# Nanobody edits against a Sel1 repeat protein from Jiella

A glutamine at the end of a helix stands out in this site on a Sel1 repeat family protein from Jiella: all three CDR loops of the starting nanobody reach it. Around it lie hydrophobic side chains and several charged ones. The structures and outcomes described here are computed, and none is a laboratory measurement.

Target sequence, possibly one domain of the protein: MDIQGFLASVENGGAYVEADLLVDLGMRAALGRDGGVDLVSAHMYFNLADRKGAAGAAVYRQDVAQQMTRAEIVQALKAARHWLSLH

Starting nanobody: QVQLQESGGGLVQAGGSLRLSCAASGSILSGYNAGWYRQAPGKQRELVAAIMPLDITEYANSVKGRFTISRDNAANTVYLQMNSLKPEDTAVYYCNVPARRGDDPPRIYWGQGTQVTVSS

In silico complex, binder last:
């Protein structure tokens, strides 16, 4: 599930998103398992997972950040803030 | 601009071992994820193993404990050590690396693939 799918799930009163699911979504996005690498979504997912206390999420976020442009990191932080504003 | 070359495939008996190599042009492996995927005839390509810049690794459940991904940044090469091979591991194995041109989103680059055949 990409960032748009994640946001749509939350906006439709979707199920509680656990930290472990966020880590899995981040890994799928970072590795391109669903058809393409999406580093912006990966960073957002790892950021949210870290805030929920998932072990290792901060390291995954740092690893992805090393692959990103500054503009992409800004995008990911904005996406995480948007998610947090809905909850 | 990005060229990936897999090697090390072949025919092996069940229970045997092979080591796959993926040599990349330039120094791109140190800055990006690298991965091994496989595709058996009539099936979709699936992730086998991946290694991130900070050497975080991920494996498909079907290969955990049997396969090990590693990276040699000085040689710009990614390896897949495959032990305890099973007939269901038979597939073409592909190396991939995402790479970036300018500020564009990264694109995934694939190698040509190397055939692994595991006989019972």
């Amino acid at each position: 599930m990409d960032i748009q799918g994640f946001l749509a799930s939350v906006e439709n009163g979707g199920a509680y998103v656990e930290a472990d699911l966020l880590v899995d979504l981040g890994m799928r996005a970072a590795l391109g398992r669903d058809g393409g690498v999406d580093l912006v979504s990966a960073h957002m997912y790892f950021n949210l997972a870290d805030r929920k206390g998932a072990a290792g999420a901060a390291v995954y976020r740092q690893d992805v950040a090393q692959q990103m442009t500054r503009a992409e990191i800004v995008q990911a932080l904005k996406a995480a803030r948007h998610w947090l504003s809905l909850h | 601009q990005v060229q990936l070359q897999e090697s090390g495939g072949g025919l092996v008996q069940a229970g045997g071992s092979l080591r796959l190599s993926c040599a990349a042009s330039g120094s791109i492996l140190s800055g990006y994820n690298a991965g091994w995927y496989r595709q058996a005839p009539g099936k979709q390509r699936e992730l086998v193993a991946a290694i991130m810049p900070l050497d975080i690794t991920e494996y498909a459940n079907s290969v955990k404990g049997r396969f090990t991904i590693s990276r040699d940044n000085a040689a710009n090469t990614v390896y897949l050590q495959m032990n305890s091979l099973k007939p269901e591991d038979t597939a073409v194995y592909y190396c991939n690396v995402p790479a970036r041109r300018g500020d564009d989103p990264p694109r995934i680059y694939w190698g040509q693939g190397t055939q692994v055949t595991v006989s019972s």

Numbering is sequential along each chain and follows no antibody scheme. The glutamine is target Q67. Each variant makes one edit to the current lead, initially the starting nanobody, and is compared with it.

## 1. N to V at position 33

Binder N33 in CDR1 hydrogen-bonds to target Q67 and the backbone of A30, and rests against L31. The predicted effect of valine is negative, so the lead stays. No reliable binding arrangement emerges, perhaps because valine's side chain cannot form the amide's hydrogen bonds.

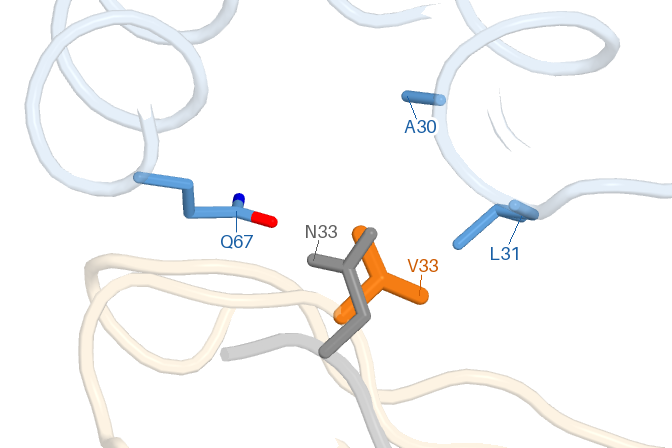
N to V at position 33, laid onto the earlier pose, with the old side chain gray, the new one orange and target A30, L31 and Q67 blue. Here and below, any dashes link polar atoms that lie close in one sampled model; the description keeps to bonds found in a majority of the models.

## 2. L to N at position 54

In CDR2, L54 lies against target D63 and Q66, and its backbone hydrogen-bonds to D63. With asparagine, the nanobody is less likely to bind, by the model, and the edit is dropped. Its placement becomes uncertain; a polar amide may cover this helix surface less well than leucine.

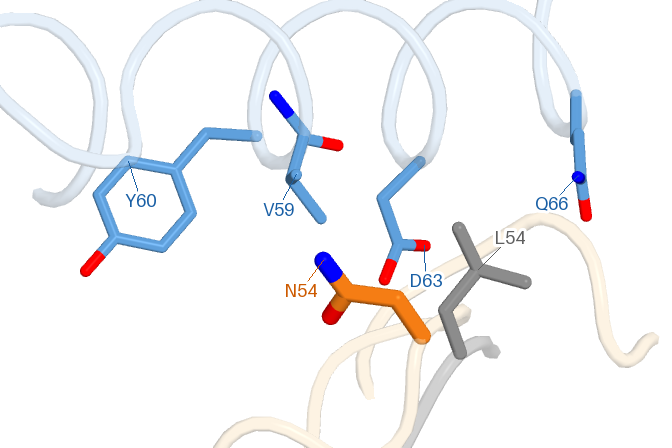
L to N at position 54, laid onto the earlier pose near target D63 and Q66.

## 3. G to T at position 31

G31 in CDR1 only grazes target Q67. Threonine brings a predicted loss and is not kept. The variant cannot be placed with confidence, which so faint a contact does not explain. The loop may need glycine's backbone freedom.

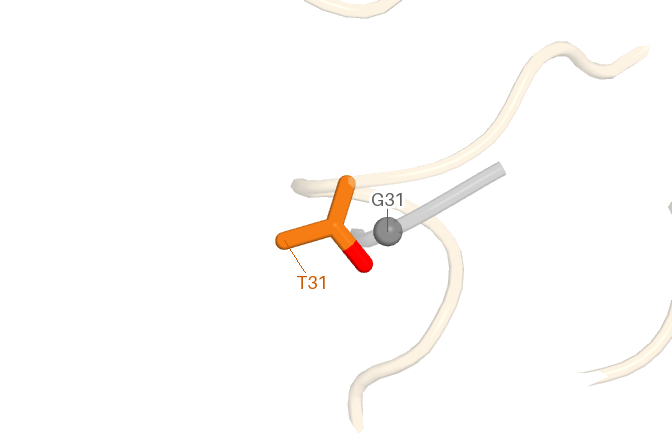
G to T at position 31, with no target residue close enough to draw.

## 4. G to S at position 31

Serine is a smaller addition at the same glycine, on the fringe of target Q67. It is expected to reduce affinity, and glycine stays. Again no dependable pose appears, suggesting that threonine's branching is not the whole problem.

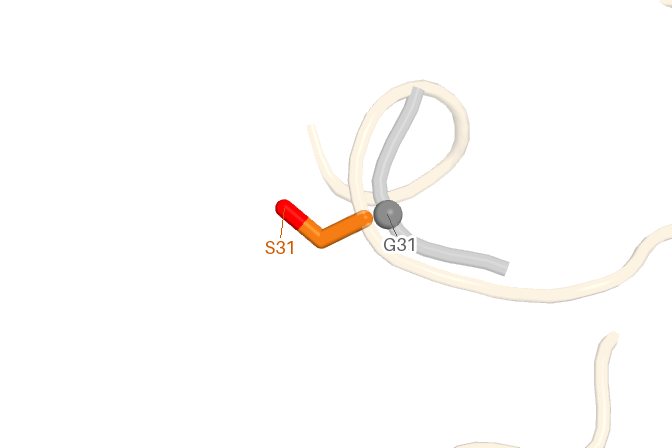
G to S at position 31, with no target residue within drawing range.

## 5. L to Q at position 54

Glutamine, longer than asparagine, replaces the leucine that covers target D63 and Q66. The predicted effect is negative, leaving the lead unchanged. The model finds no convincing complex, so extra reach apparently does not compensate for lost hydrophobic character.

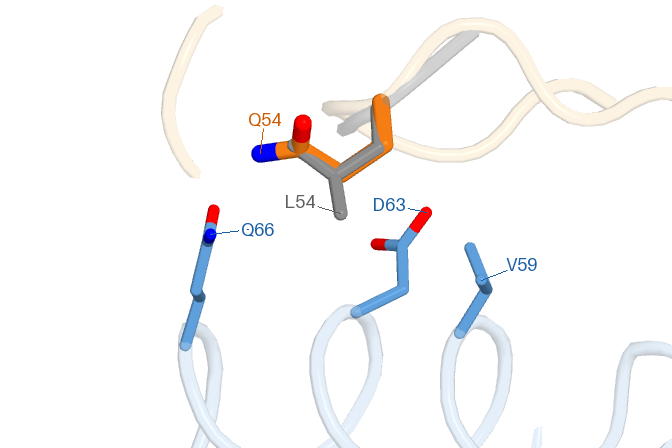
L to Q at position 54, laid onto the earlier pose beside target V59, D63 and Q66.

## 6. P to R at position 53

P53 in CDR2 sits against target D63 and Q67. Arginine has an essentially neutral predicted effect and is not carried forward.

R53 forms a salt bridge with target D63 and packs against D63 and Q66, while binder P98 picks up target L31 and binder P106 picks up V37. However, binder N33 and Y37 lose hydrogen bonds to the target backbone, Y32 leaves Q67, and binder E58 approaches the like-charged target D24. These changes plausibly cancel out.

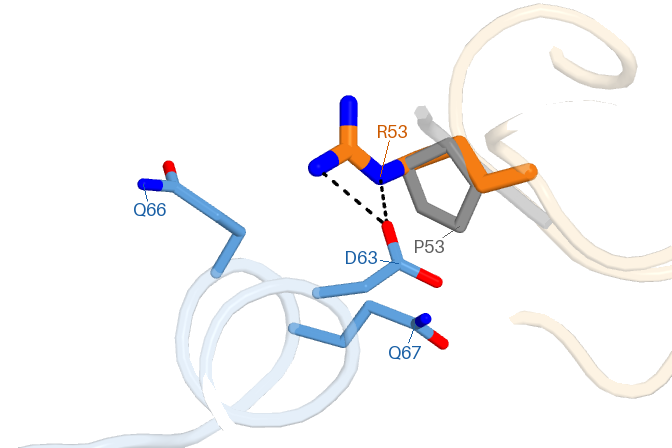
P to R at position 53, with target D63, Q66 and Q67.

## 7. P to V at position 53

Valine now replaces the proline beside target D63 and Q67. The result is a large predicted gain, and this variant becomes the current lead.

V53 keeps the packing on Q67 and adds a backbone hydrogen bond to D63, although binder Y32 loses Q67 and binder R100 loses target T69. Removing proline frees a backbone NH, but arginine does that too without showing this bond. A compact side chain probably lets the loop settle against the helix.

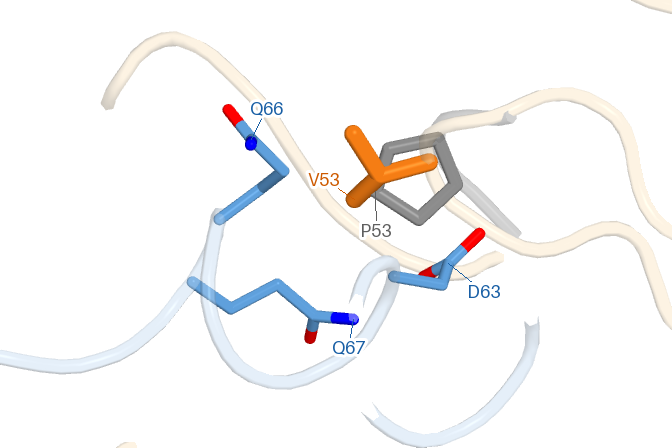
P to V at position 53, beside target D63, Q66 and Q67.

## 8. G to K at position 31

In the new lead, G31 still just brushes target Q67. Lysine makes binding less likely, by the model, and is discarded. K31 adds no firm contact, and binder D103 loses its packing on target T69. The link to that distant change is unclear.

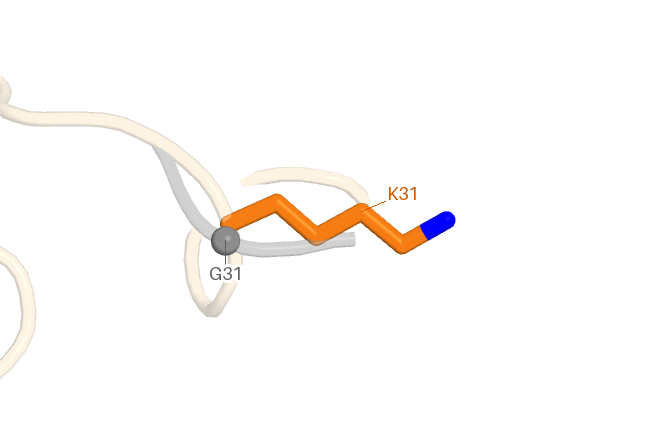
G to K at position 31, with no target residue near enough to show.

## 9. P to T at position 106

P106 in CDR3 rests on target V37 and L39. Threonine is expected to reduce affinity, so the lead stands.

T106 makes no lasting contact. Binder P98 gains target L31, but binder R100 loses its salt bridge to E72, D103 leaves T69 and I108 leaves V37. A hydroxyl probably suits this hydrophobic patch poorly, loosening much of the loop.

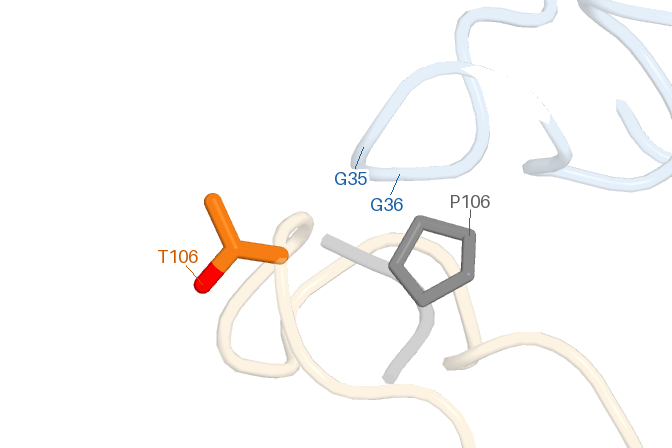
P to T at position 106 near target G35 and G36, with the old binder laid onto the new pose.

## 10. L to D at position 54

L54 now packs against target Q62 and D63, retaining its backbone bond to D63. Aspartate causes a large predicted loss and is rejected. No trustworthy pose remains. Besides removing hydrophobic surface, the edit likely sets a negative charge against that of D63.

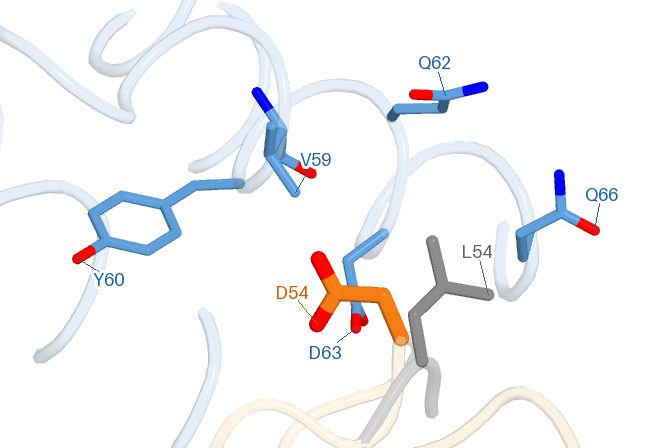
L to D at position 54, laid onto the earlier pose near target Q62, D63 and Q66.

## 11. G to S at position 31

Serine is tried again at the glycine skirting target Q67, this time with V53 present. The predicted effect is negative, and G31 remains. The complex is now resolved, with S31 only grazing Q67 and binder D103 losing target T69. A backbone preference for glycine would fit every variant here, though the contacts do not establish it.

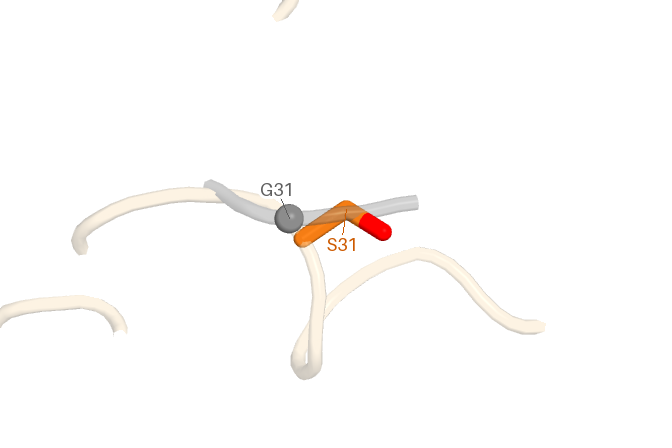
G to S at position 31, with no target residue close enough to appear.

## 12. M to Y at position 52

M52 in CDR2 contacts target M27 and D63. With tyrosine, the nanobody is far less likely to bind, by the model, so methionine stays. The variant has no settled placement. A broad, rigid ring may not fit where a flexible methionine does.

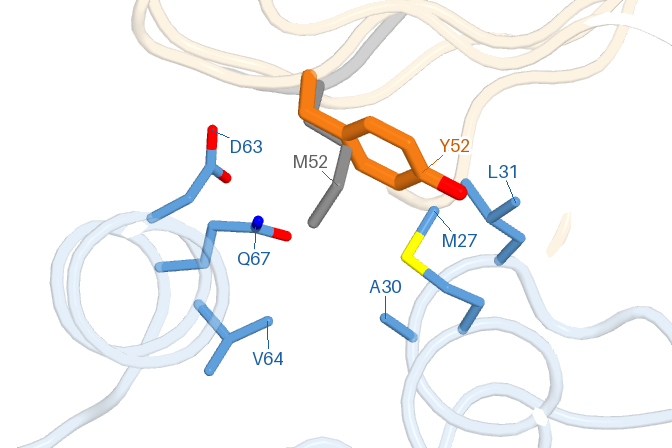
M to Y at position 52, laid onto the earlier pose among target M27, A30, L31, D63, V64 and Q67.

## 13. P to V at position 106

Valine takes the place of the proline on target V37 and L39. It is expected to enhance affinity, and the variant becomes the current lead. V106 touches the same residues. Valine resembles threonine in shape, with a methyl in place of the hydroxyl, so their opposite outcomes suggest a preference for nonpolar surface. The contacts alone do not explain its advantage over proline.

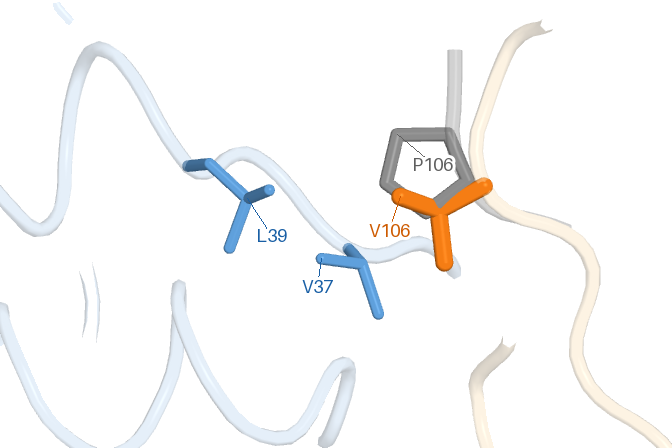
P to V at position 106, with target V37 and L39.

## 14. P to I at position 98

P98 in CDR3 packs against target V37. Isoleucine gives a predicted gain and is carried forward.

I98 spans target L31 and V37, and its backbone hydrogen-bonds to Q67. Binder G31 also gains a backbone bond to Q67, and L54 reaches Q66. Binder E58 trades a salt bridge with target R33 for a hydrogen bond to Y60, while D103 leaves T69. Wider hydrophobic coverage and a freed backbone NH are likely contributors.

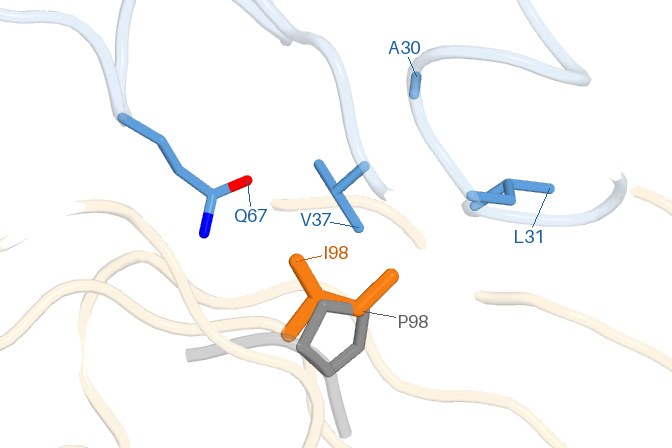
P to I at position 98, with target A30, L31, V37 and Q67.

## 15. R to L at position 101

R101 in CDR3 has no persistent contact with the target. Leucine leaves predicted binding about the same and is not adopted. L101 makes no stable contact either, which probably explains the tolerance.

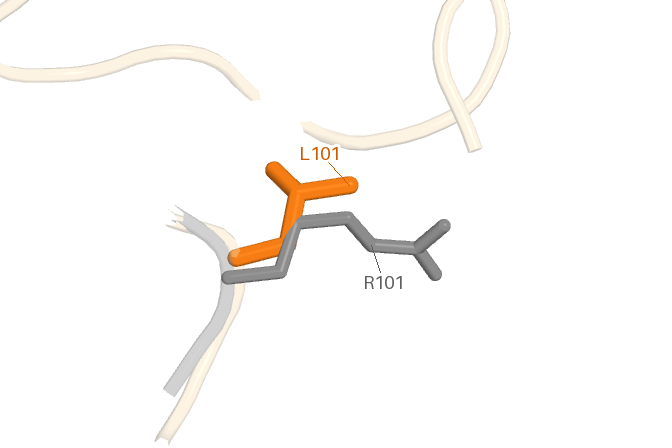
R to L at position 101, with no target residue in drawing range.

## 16. R to S at position 100

Neighboring R100 forms a salt bridge with target E72 and a hydrogen bond to the backbone of Q67. Serine produces a predicted loss, so arginine is retained. S100 holds neither interaction, presumably because it lacks both the reach and the charge.

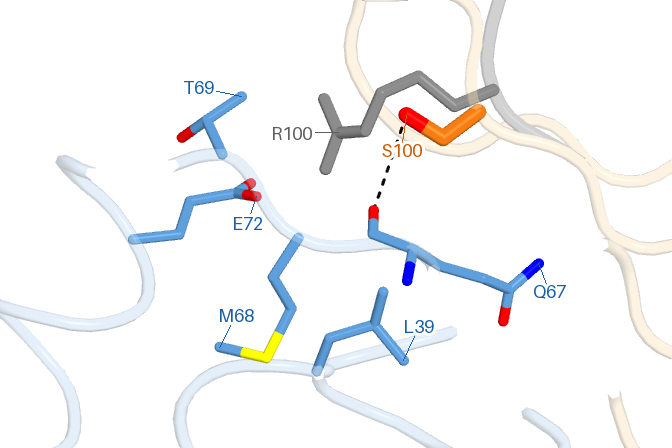
R to S at position 100, with target Q67, M68, T69 and E72.

## 17. D to N at position 55

D55 in CDR2 makes only glancing contact with target D63. The predicted effect of asparagine is roughly neutral, and the lead is unchanged. N55 is equally peripheral, so removing the charge seems to matter little here.

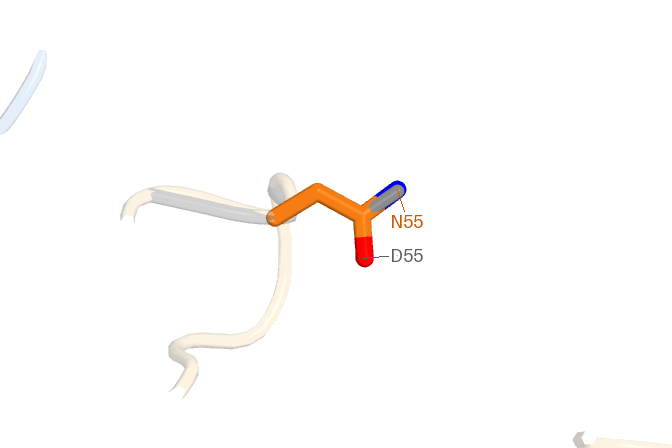
D to N at position 55, with no target residue near enough to draw.

## What the target wants from a binder

The best design combines P to V at position 53, P to V at position 106 and P to I at position 98. It is far more likely to bind than the starting nanobody, by the model, and its interface is predicted with confidence.

Final nanobody: QVQLQESGGGLVQAGGSLRLSCAASGSILSGYNAGWYRQAPGKQRELVAAIMVLDITEYANSVKGRFTISRDNAANTVYLQMNSLKPEDTAVYYCNVIARRGDDPVRIYWGQGTQVTVSS

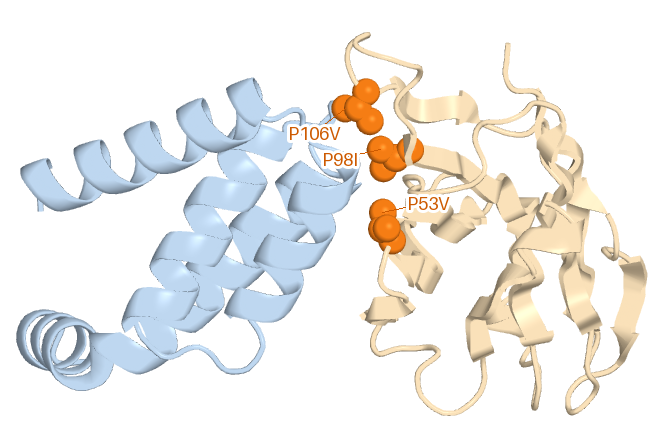
The final complex, with the target pale blue, the binder pale orange and side chains that differ from the start as orange spheres.

The predictions favor hydrophobic CDR2 side chains along the helix carrying target D63: flexible methionine at position 52, compact valine at 53 and leucine at 54, with the latter two bonding to D63 through their backbones. In CDR3, they favor aliphatic residues, with I98 on target L31 and V37, and V106 on V37 and L39. Binder I56 and I108 extend this packing but are untested.

Target Q67 is the polar hub, hydrogen-bonded to binder N33 and the backbones of G31 and I98. The predictions favor keeping that asparagine and glycine, along with R100, which reaches both the Q67 backbone and target E72. Binder positions 55 and 101 tolerate the edits tried.

By the model, the things to avoid are polar residues at binder position 54, especially aspartate, tyrosine at 52, threonine at 106, any tested replacement of G31, and the loss of polar side-chain contacts at 33 or 100.